Biochemist: A binder has to pay for stripping water from whatever it covers, and this surface mixes charged lysines and glutamates with nonpolar side chains. The target is an S1 motif domain-containing protein from a Flavobacteriaceae bacterium, possibly just one domain of it, and the binder is a nanobody.

Target: MQIKYMQDKKEIKFKGIISGITDWGLYVELEENKCEGMVYIRDLKEDRFVFKESEQALIGRETEKKYRLGDEVFVMVKKTDLVKKHLDFIII

Starting nanobody: EVQLVESGGGLVQAGGSLRLSCVASGITLGDSLLAWYRQPPGNERDWVATIIFSATQYADSVKGRFTVSRDNAKNTLYLQMNSLEPEDTATYYCWDFNGDIWGQGTLVTVSS

Structure prediction before any mutation:
């Protein structure tokens, strides 16, 4: 439910660290605390990322951009599930 | 009817403190993402603070002076504002991410 006034930039941004890498996405842990969420690989729109186990990274096929354990990222909340205590993030 | 109602605003001297409250009715806030925004006179609404579960984050301009918290038993979000400056003068709004709802706002005026 979005109203027109809500189109003002509401930047619910968090600084986080990549804490886990899988072939379906990245776990990100927020720096201020240990709250963790998932960035799904399908939501990494800048490239077609693939998991390379030998490098422990998601690597962009065209740009060769890498997401690795310990990298700093900025994320925003995409979705919360209060029952499952699950967070979905989008990397900004 | 689903509502968020802010209170606690008023006139305070620079260096003073205020505690804002945002009480929800018609919904349960729980551990949802909640935020405080403020709109200075004649300006756009600016982000102030966010809380989700136990995670908090603050705008640089308020970091160290403001504290966001919640009391789930009272279905209430709080903003403790310390060391207030005239630049903090604004109407303060709470926002609930899951319901996509704003409160009506509470005016804070900080005088020199």
């Amino acid at each position: 439910m979005q109203i027109k006034y809500m189109q003002d930039k509401k930047e619910i941004k968090f600084k986080g660290i990549i804490s886990g890498i899988t072939d379906w996405g990245l776990y990100v842990e927020l720096e201020e605390n240990k709250c963790e969420g998932m960035v799904y690989i399908r939501d990494l729109k800048e490239d077609r990322f693939v998991f390379k186990e030998s490098e422990q990274a998601l690597i962009g096929r065209e740009t060769e951009k890498k997401y690795r354990l310990g990298d700093e990222v900025f994320v925003m909340v995409k979705k919360t599930d209060l029952v499952k205590k699950h967070l979905d993030f989008i990397i900004i | 009817e689903v509502q968020l109602v802010e209170s606690g605003g008023g006139l305070v001297q620079a260096g003073g403190s205020l505690r804002l409250s945002c009480v929800a009715s018609g919904i349960t806030l729980g551990d949802s993402l909640l935020a405080w925004y403020r709109q200075p006179p004649g300006n756009e609404r600016d982000w102030v603070a966010t809380i989700i579960f136990s995670a908090t984050q603050y705008a640089d301009s308020v970091k160290g002076r403001f504290t966001v918290s919640r009391d789930n038993a009272k279905n209430t979000l709080y903003l403790q504002m310390n060391s207030l400056e005239p630049e903090d003068t604004a109407t303060y709004y709470c926002w609930d991410f899951n319901g996509d709802i704003w409160g009506q706002g509470t005016l804070v005026t900080v005088s020199s």

How do we judge substitutions in the nanobody?

Structural biologist: Each trial is compared with the best design so far. All structures and binding outcomes here are computed, not measured. Numbering runs sequentially along each chain, with no antibody scheme. The starting design has no reliable pose, so its contacts are unknown.

Biochemist: Does F53I, in CDR2, reduce how well the binder holds the target?

Structural biologist: Yes, the predicted hold is reduced. Trading an aromatic ring for a branched aliphatic side chain leaves the pose uncertain, so no contact explains the loss.

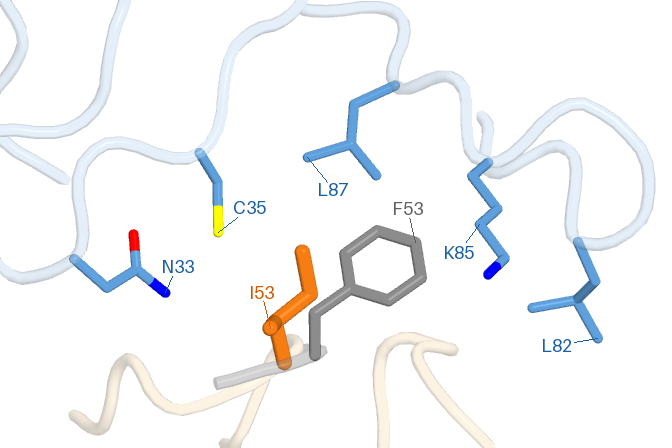
F53I near target N33, C35 and L87, with the old side chain in gray, the new one in orange and target residues in blue. These views use one predicted model apiece and draw its polar contacts as dashes; the description keeps to bonds found in a majority of the models.

Biochemist: Does D31N+S32H+S54P, across CDR1 and CDR2, leave binding unchanged?

Structural biologist: No, predicted binding goes down. The set removes a charge, adds an imidazole and restricts the backbone with proline. The pose remains unsettled, and I can't separate their effects.

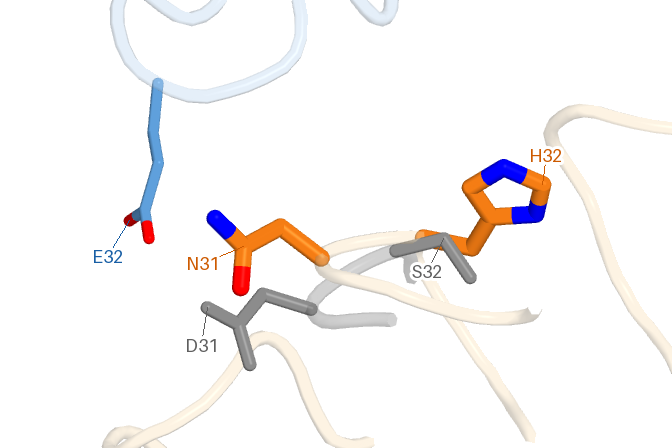
D31N and S32H near target E32, with the old binder laid onto the new pose.

Biochemist: Does D31S+F53Y+N98T, one substitution in each CDR, cost us anything?

Structural biologist: Yes, the prediction loses binding. All three new side chains carry hydroxyls, but there is no dependable pose in which to look for their partners.

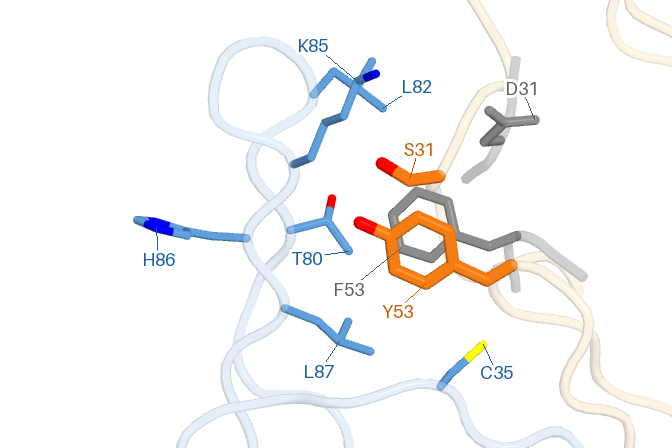
F53Y and D31S near target C35, T80, L82 and L87.

Biochemist: Is L29I+S32K+L33G, all in CDR1, a gain or a loss?

Structural biologist: Seemingly a loss, as modelled. The loop acquires a positive charge and gives up a leucine side chain for glycine. With the placement still uncertain, I can't say which matters.

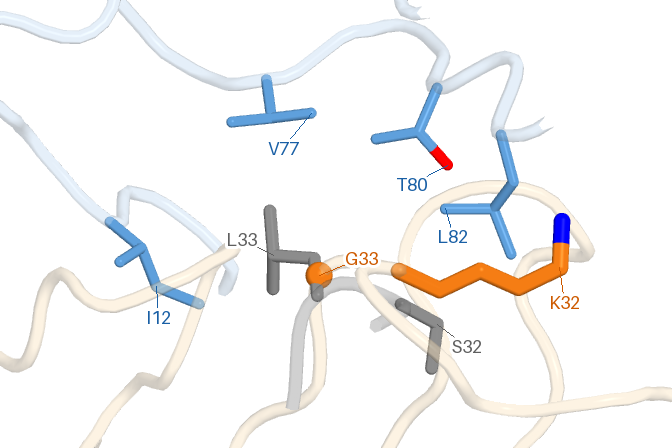
L33G and S32K near target I12, V77, T80 and L82.

Biochemist: Does F53I+F97H, replacing phenylalanines in CDR2 and CDR3, weaken the hold?

Structural biologist: Yes, the computed hold is weaker. Histidine offers hydrogen-bonding groups that phenylalanine lacks, but the pair produces no convincing pose.

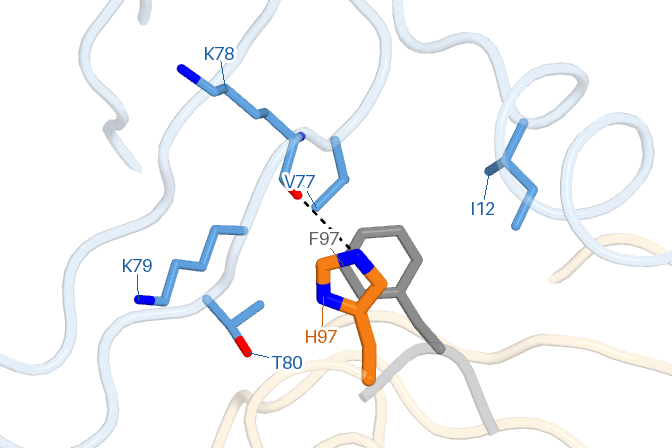
F97H near target I12, V77, K78 and T80.

Biochemist: Is binding unchanged by N98L, in CDR3?

Structural biologist: No, it is predicted to fall. A nonpolar side chain replaces an amide of similar size, again without a trustworthy pose to interpret. The starting design remains the best so far.

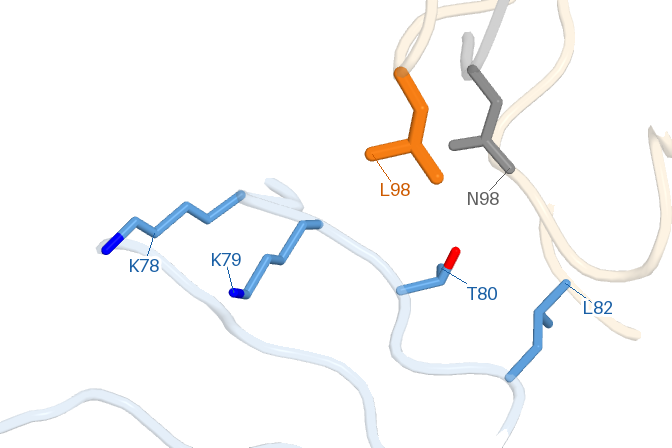
N98L near target K78, K79, T80 and L82.

Biochemist: Is there a cost to F53I+A55I+F97H, which also enlarges an alanine in CDR2?

Structural biologist: No, it gains predicted binding, and all three carry forward. A defined pose appears. The binder's I53 rests against target C35, and its I55 against target F14, L30, E32 and N33. Binder H97 contacts target Y5, V77 and K78, and hydrogen-bonds to the V77 backbone.

F53I+F97H alone loses ground, so A55I makes the difference in this background. Isoleucine probably covers a largely nonpolar patch that alanine is too short to reach.

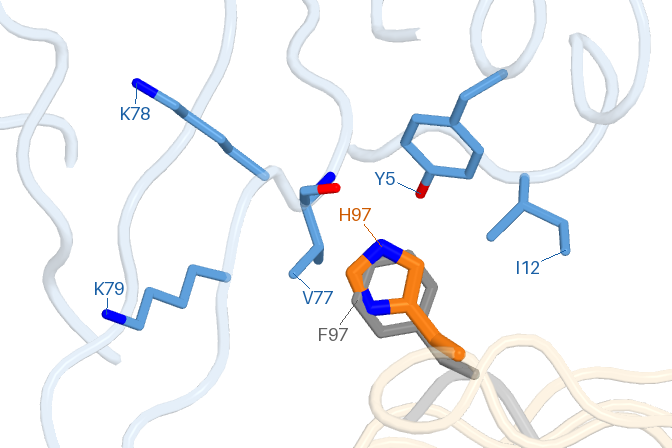
F97H near target Y5, I12, V77 and K78.

Biochemist: The binder's S54, in CDR2, hydrogen-bonds to N33 in a target loop. Is S54D a gain or a loss?

Structural biologist: A gain in the model, and we keep it. Aspartate bonds to the same asparagine. A carboxylate may be a better acceptor for the amide than a hydroxyl is, though the contacts alone don't show why it wins.

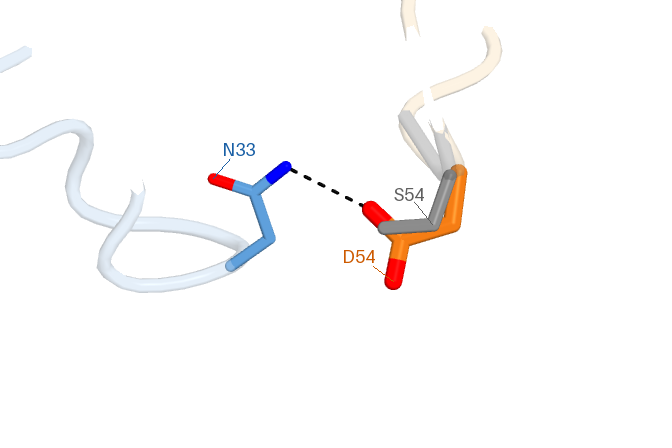
S54D beside target N33.

Biochemist: Binder L33, in CDR1, lies against target I12 and V77. Does L33Y loosen the hold?

Structural biologist: Yes, the predicted hold is much looser. Tyrosine keeps V77 but loses I12, and the interface shifts. The binder's framework residues Y37 and W47 pick up target K10, with W47 leaving target E11. Binder I53 moves from target C35 to L87, and binder S32 leaves target T80. I infer that the ring is too bulky for leucine's space and pushes the binder out of register.

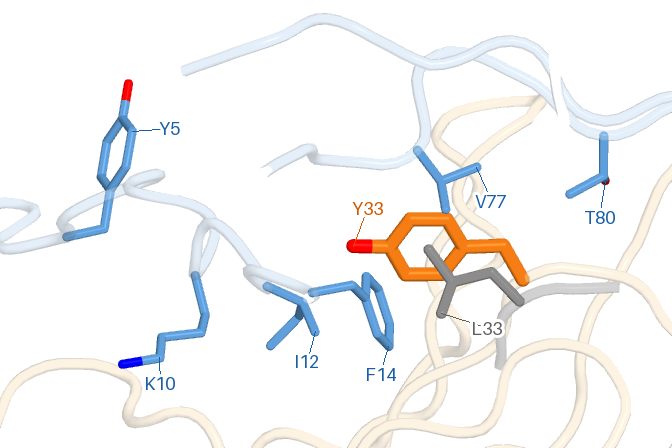
L33Y near target K10, I12, F14 and V77.

Biochemist: In the binder, G30 grazes target L82, S32 sits against target T80, and D54 bonds to target N33. Does G30L+S32T+D54W leave binding as it is?

Structural biologist: No, predicted binding drops sharply, and the pose becomes unreliable. All three add bulk, and tryptophan cannot accept a hydrogen bond as aspartate does. Crowding or the loss of that bond could be responsible, but this trial can't distinguish them.

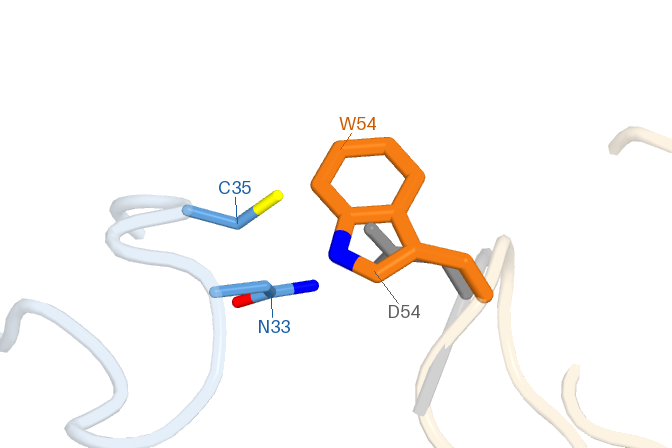
D54W near target N33 and C35, with the variant laid onto the earlier design's pose.

Biochemist: Binder I55 now touches target F14, E32 and N33. Does I55D cost anything?

Structural biologist: Yes, a great deal of predicted binding is lost, along with any clear pose. Aspartate would put a negative charge against a phenyl ring and near a glutamate. Together with the A55I result, this suggests that the position needs a sizeable nonpolar side chain.

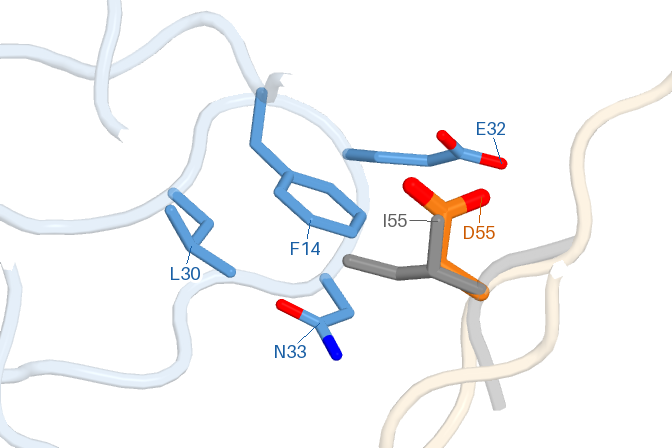
I55D near target F14, L30, E32 and N33, with the variant laid onto the earlier design's pose.

Biochemist: Binder G30, in CDR1, only brushes target L82. Which way does G30N go?

Structural biologist: Toward a predicted loss. Asparagine hardly reaches L82 either. Binder N98 gains a hydrogen bond to target T80, while binder S32 loses its contact with that threonine. Glycine may allow a loop shape that a side chain disturbs, but the contacts give no clear answer.

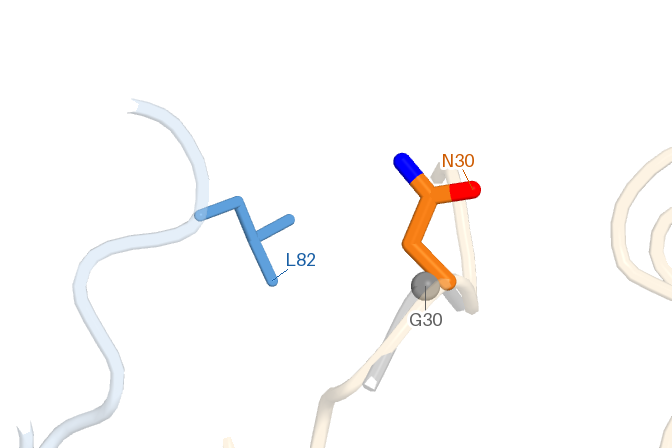
G30N near target L82.

Biochemist: Binder I53 rests on C35, in a target strand. Does I53L reduce the hold?

Structural biologist: Yes, the modelled hold is greatly reduced, and the pose is no longer dependable. The two residues are isomers, so shape is the likely issue. Isoleucine branches closer to the backbone, which may suit this loop and its fit against C35. That would apply to this background, since F53I alone does not help the starting design.

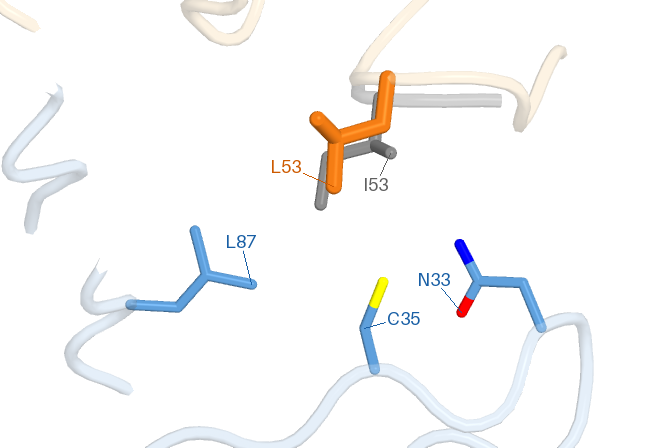
I53L near target N33, C35 and L87.

Biochemist: Binder I53 contacts target C35, while binder N98 lies against target T80 and hydrogen-bonds to its backbone. Does I53G+N98D leave binding unchanged?

Structural biologist: No, computed binding falls steeply, with no credible pose. Glycine removes the side chain that meets C35. Aspartate loses the amide's ability to donate a hydrogen bond, which would matter if the partner is a backbone carbonyl. Either could account for the result.

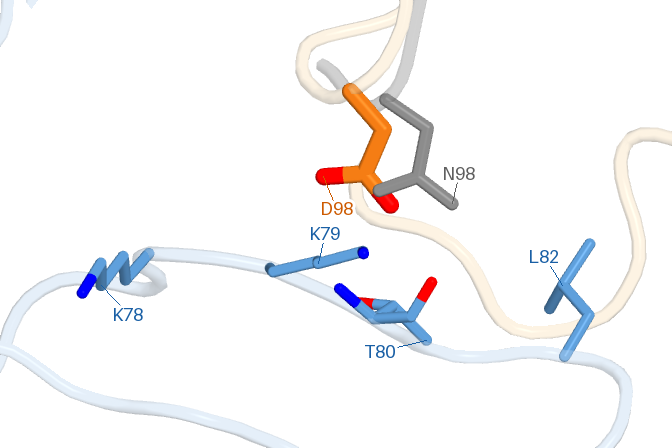
N98D near target K78, K79, T80 and L82, with the variant laid onto the earlier design's pose.

Biochemist: Binder S32 sits against target T80. Binder H97 contacts target Y5, V77 and K78, with a hydrogen bond to the V77 backbone. Do we pay for S32G+H97N?

Structural biologist: No, predicted binding improves, and both are kept. Binder G32 only skims target T80 and L82. Binder N97 gives up the ring's packing but retains the bond to the V77 backbone. A compact amide may suit that strand, or glycine may let CDR1 settle more comfortably. Neither substitution can take the credit alone.

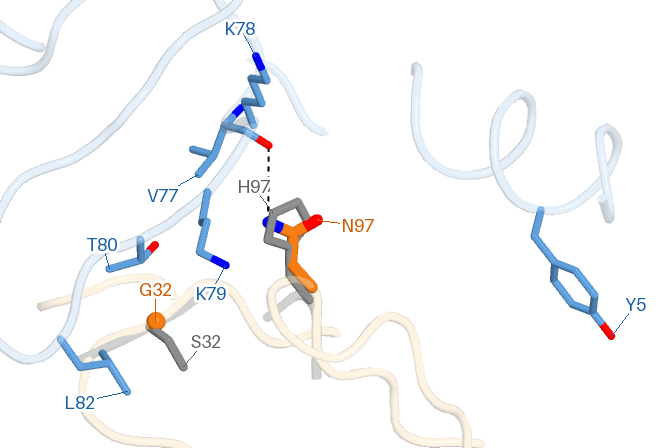
H97N and S32G near target Y5, V77, K78, T80 and L82.

Biochemist: Binder I52, in CDR2, presses against F14 and V77 in the target's strands. Is I52L a gain or a loss?

Structural biologist: Seemingly a gain, by prediction, and it carries forward. Leucine keeps both partners, while binder T28 now reaches target L82 and binder L33 adds target F14. Moving the branch point probably lets the surrounding surfaces fit more closely. The same swap is strongly disfavored next door at binder position 53, so hydrophobicity alone is a poor guide.

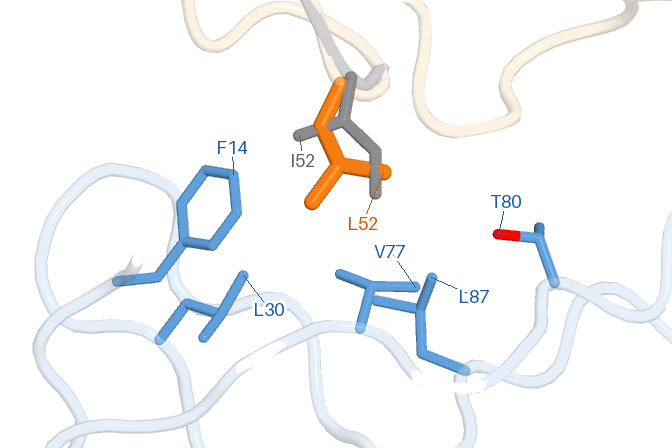
I52L near target F14, L30, V77 and L87.

Biochemist: Binder T28, in CDR1, touches target L82. Binder W95, at the base of CDR3, lies against target K9 and I12. Does T28K+W95D weaken the hold?

Structural biologist: Yes, the predicted hold is far weaker, and the pose becomes uncertain. Aspartate might seem a natural partner for K9, but it cannot replace tryptophan's broad surface against I12 and the lysine's hydrocarbon chain. The new lysine also brings a charge toward L82. Both are plausible causes, and the trial doesn't separate them.

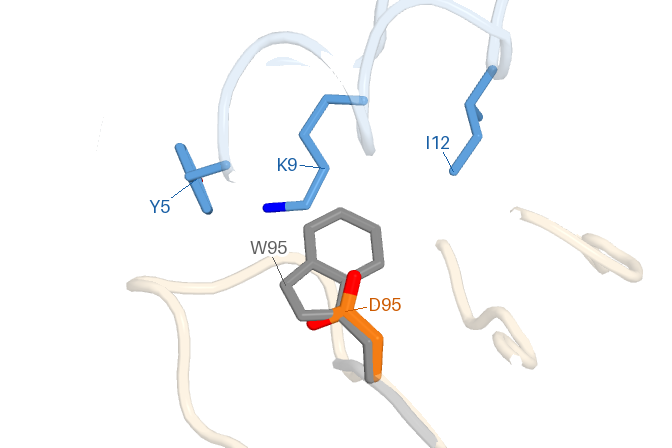
W95D near target Y5, K9 and I12, with the variant laid onto the earlier design's pose.

Biochemist: Which design is best overall?

Structural biologist: The one that differs from the start by S32G+I52L+F53I+S54D+A55I+F97N. It has a confidently modelled interface and far better predicted binding than the starting design.

Final nanobody: EVQLVESGGGLVQAGGSLRLSCVASGITLGDGLLAWYRQPPGNERDWVATILIDITQYADSVKGRFTVSRDNAKNTLYLQMNSLEPEDTATYYCWDNNGDIWGQGTLVTVSS

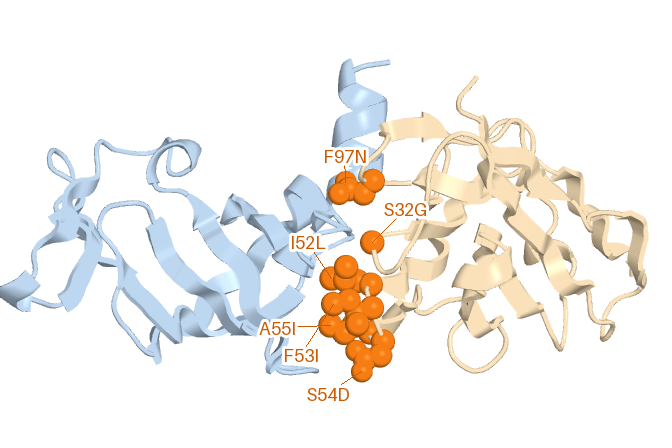
The whole final complex, with the target in pale blue, the binder in pale orange and side chains that differ from the start as orange spheres.

Biochemist: What does this target want from a binder?

Structural biologist: The predictions favor a closely fitted nonpolar center over target I12, F14 and V77. The binder supplies leucines at 33 and 52, with isoleucine at 55 covering target F14 and isoleucine at 53 meeting target C35. Binder W47, T50 and W95 also cover target I12, though none is tested alone.

Around that center, they favor compact polar side chains. Binder D54 bonds to target N33, N97 to the backbone of target V77 and K78, and N98 to the backbone of target T80. Binder Q57 adds a bond to the target's K13 backbone. At the edges, binder T28, D100 and W102 touch target L82, Y5 and K9 respectively, and the best design has glycines at 30 and 32.

On the binder, the predictions argue against tyrosine at 33, a negative charge at 55, leucine at 53 and asparagine at 30. Added bulk at 30, 32 and 54, glycine at 53 with aspartate at 98, and charges at 28 and 95 are disfavored as combinations. Overall, they favor nonpolar side chains chosen for their exact shape, bordered by polar groups that can reach the target's backbone.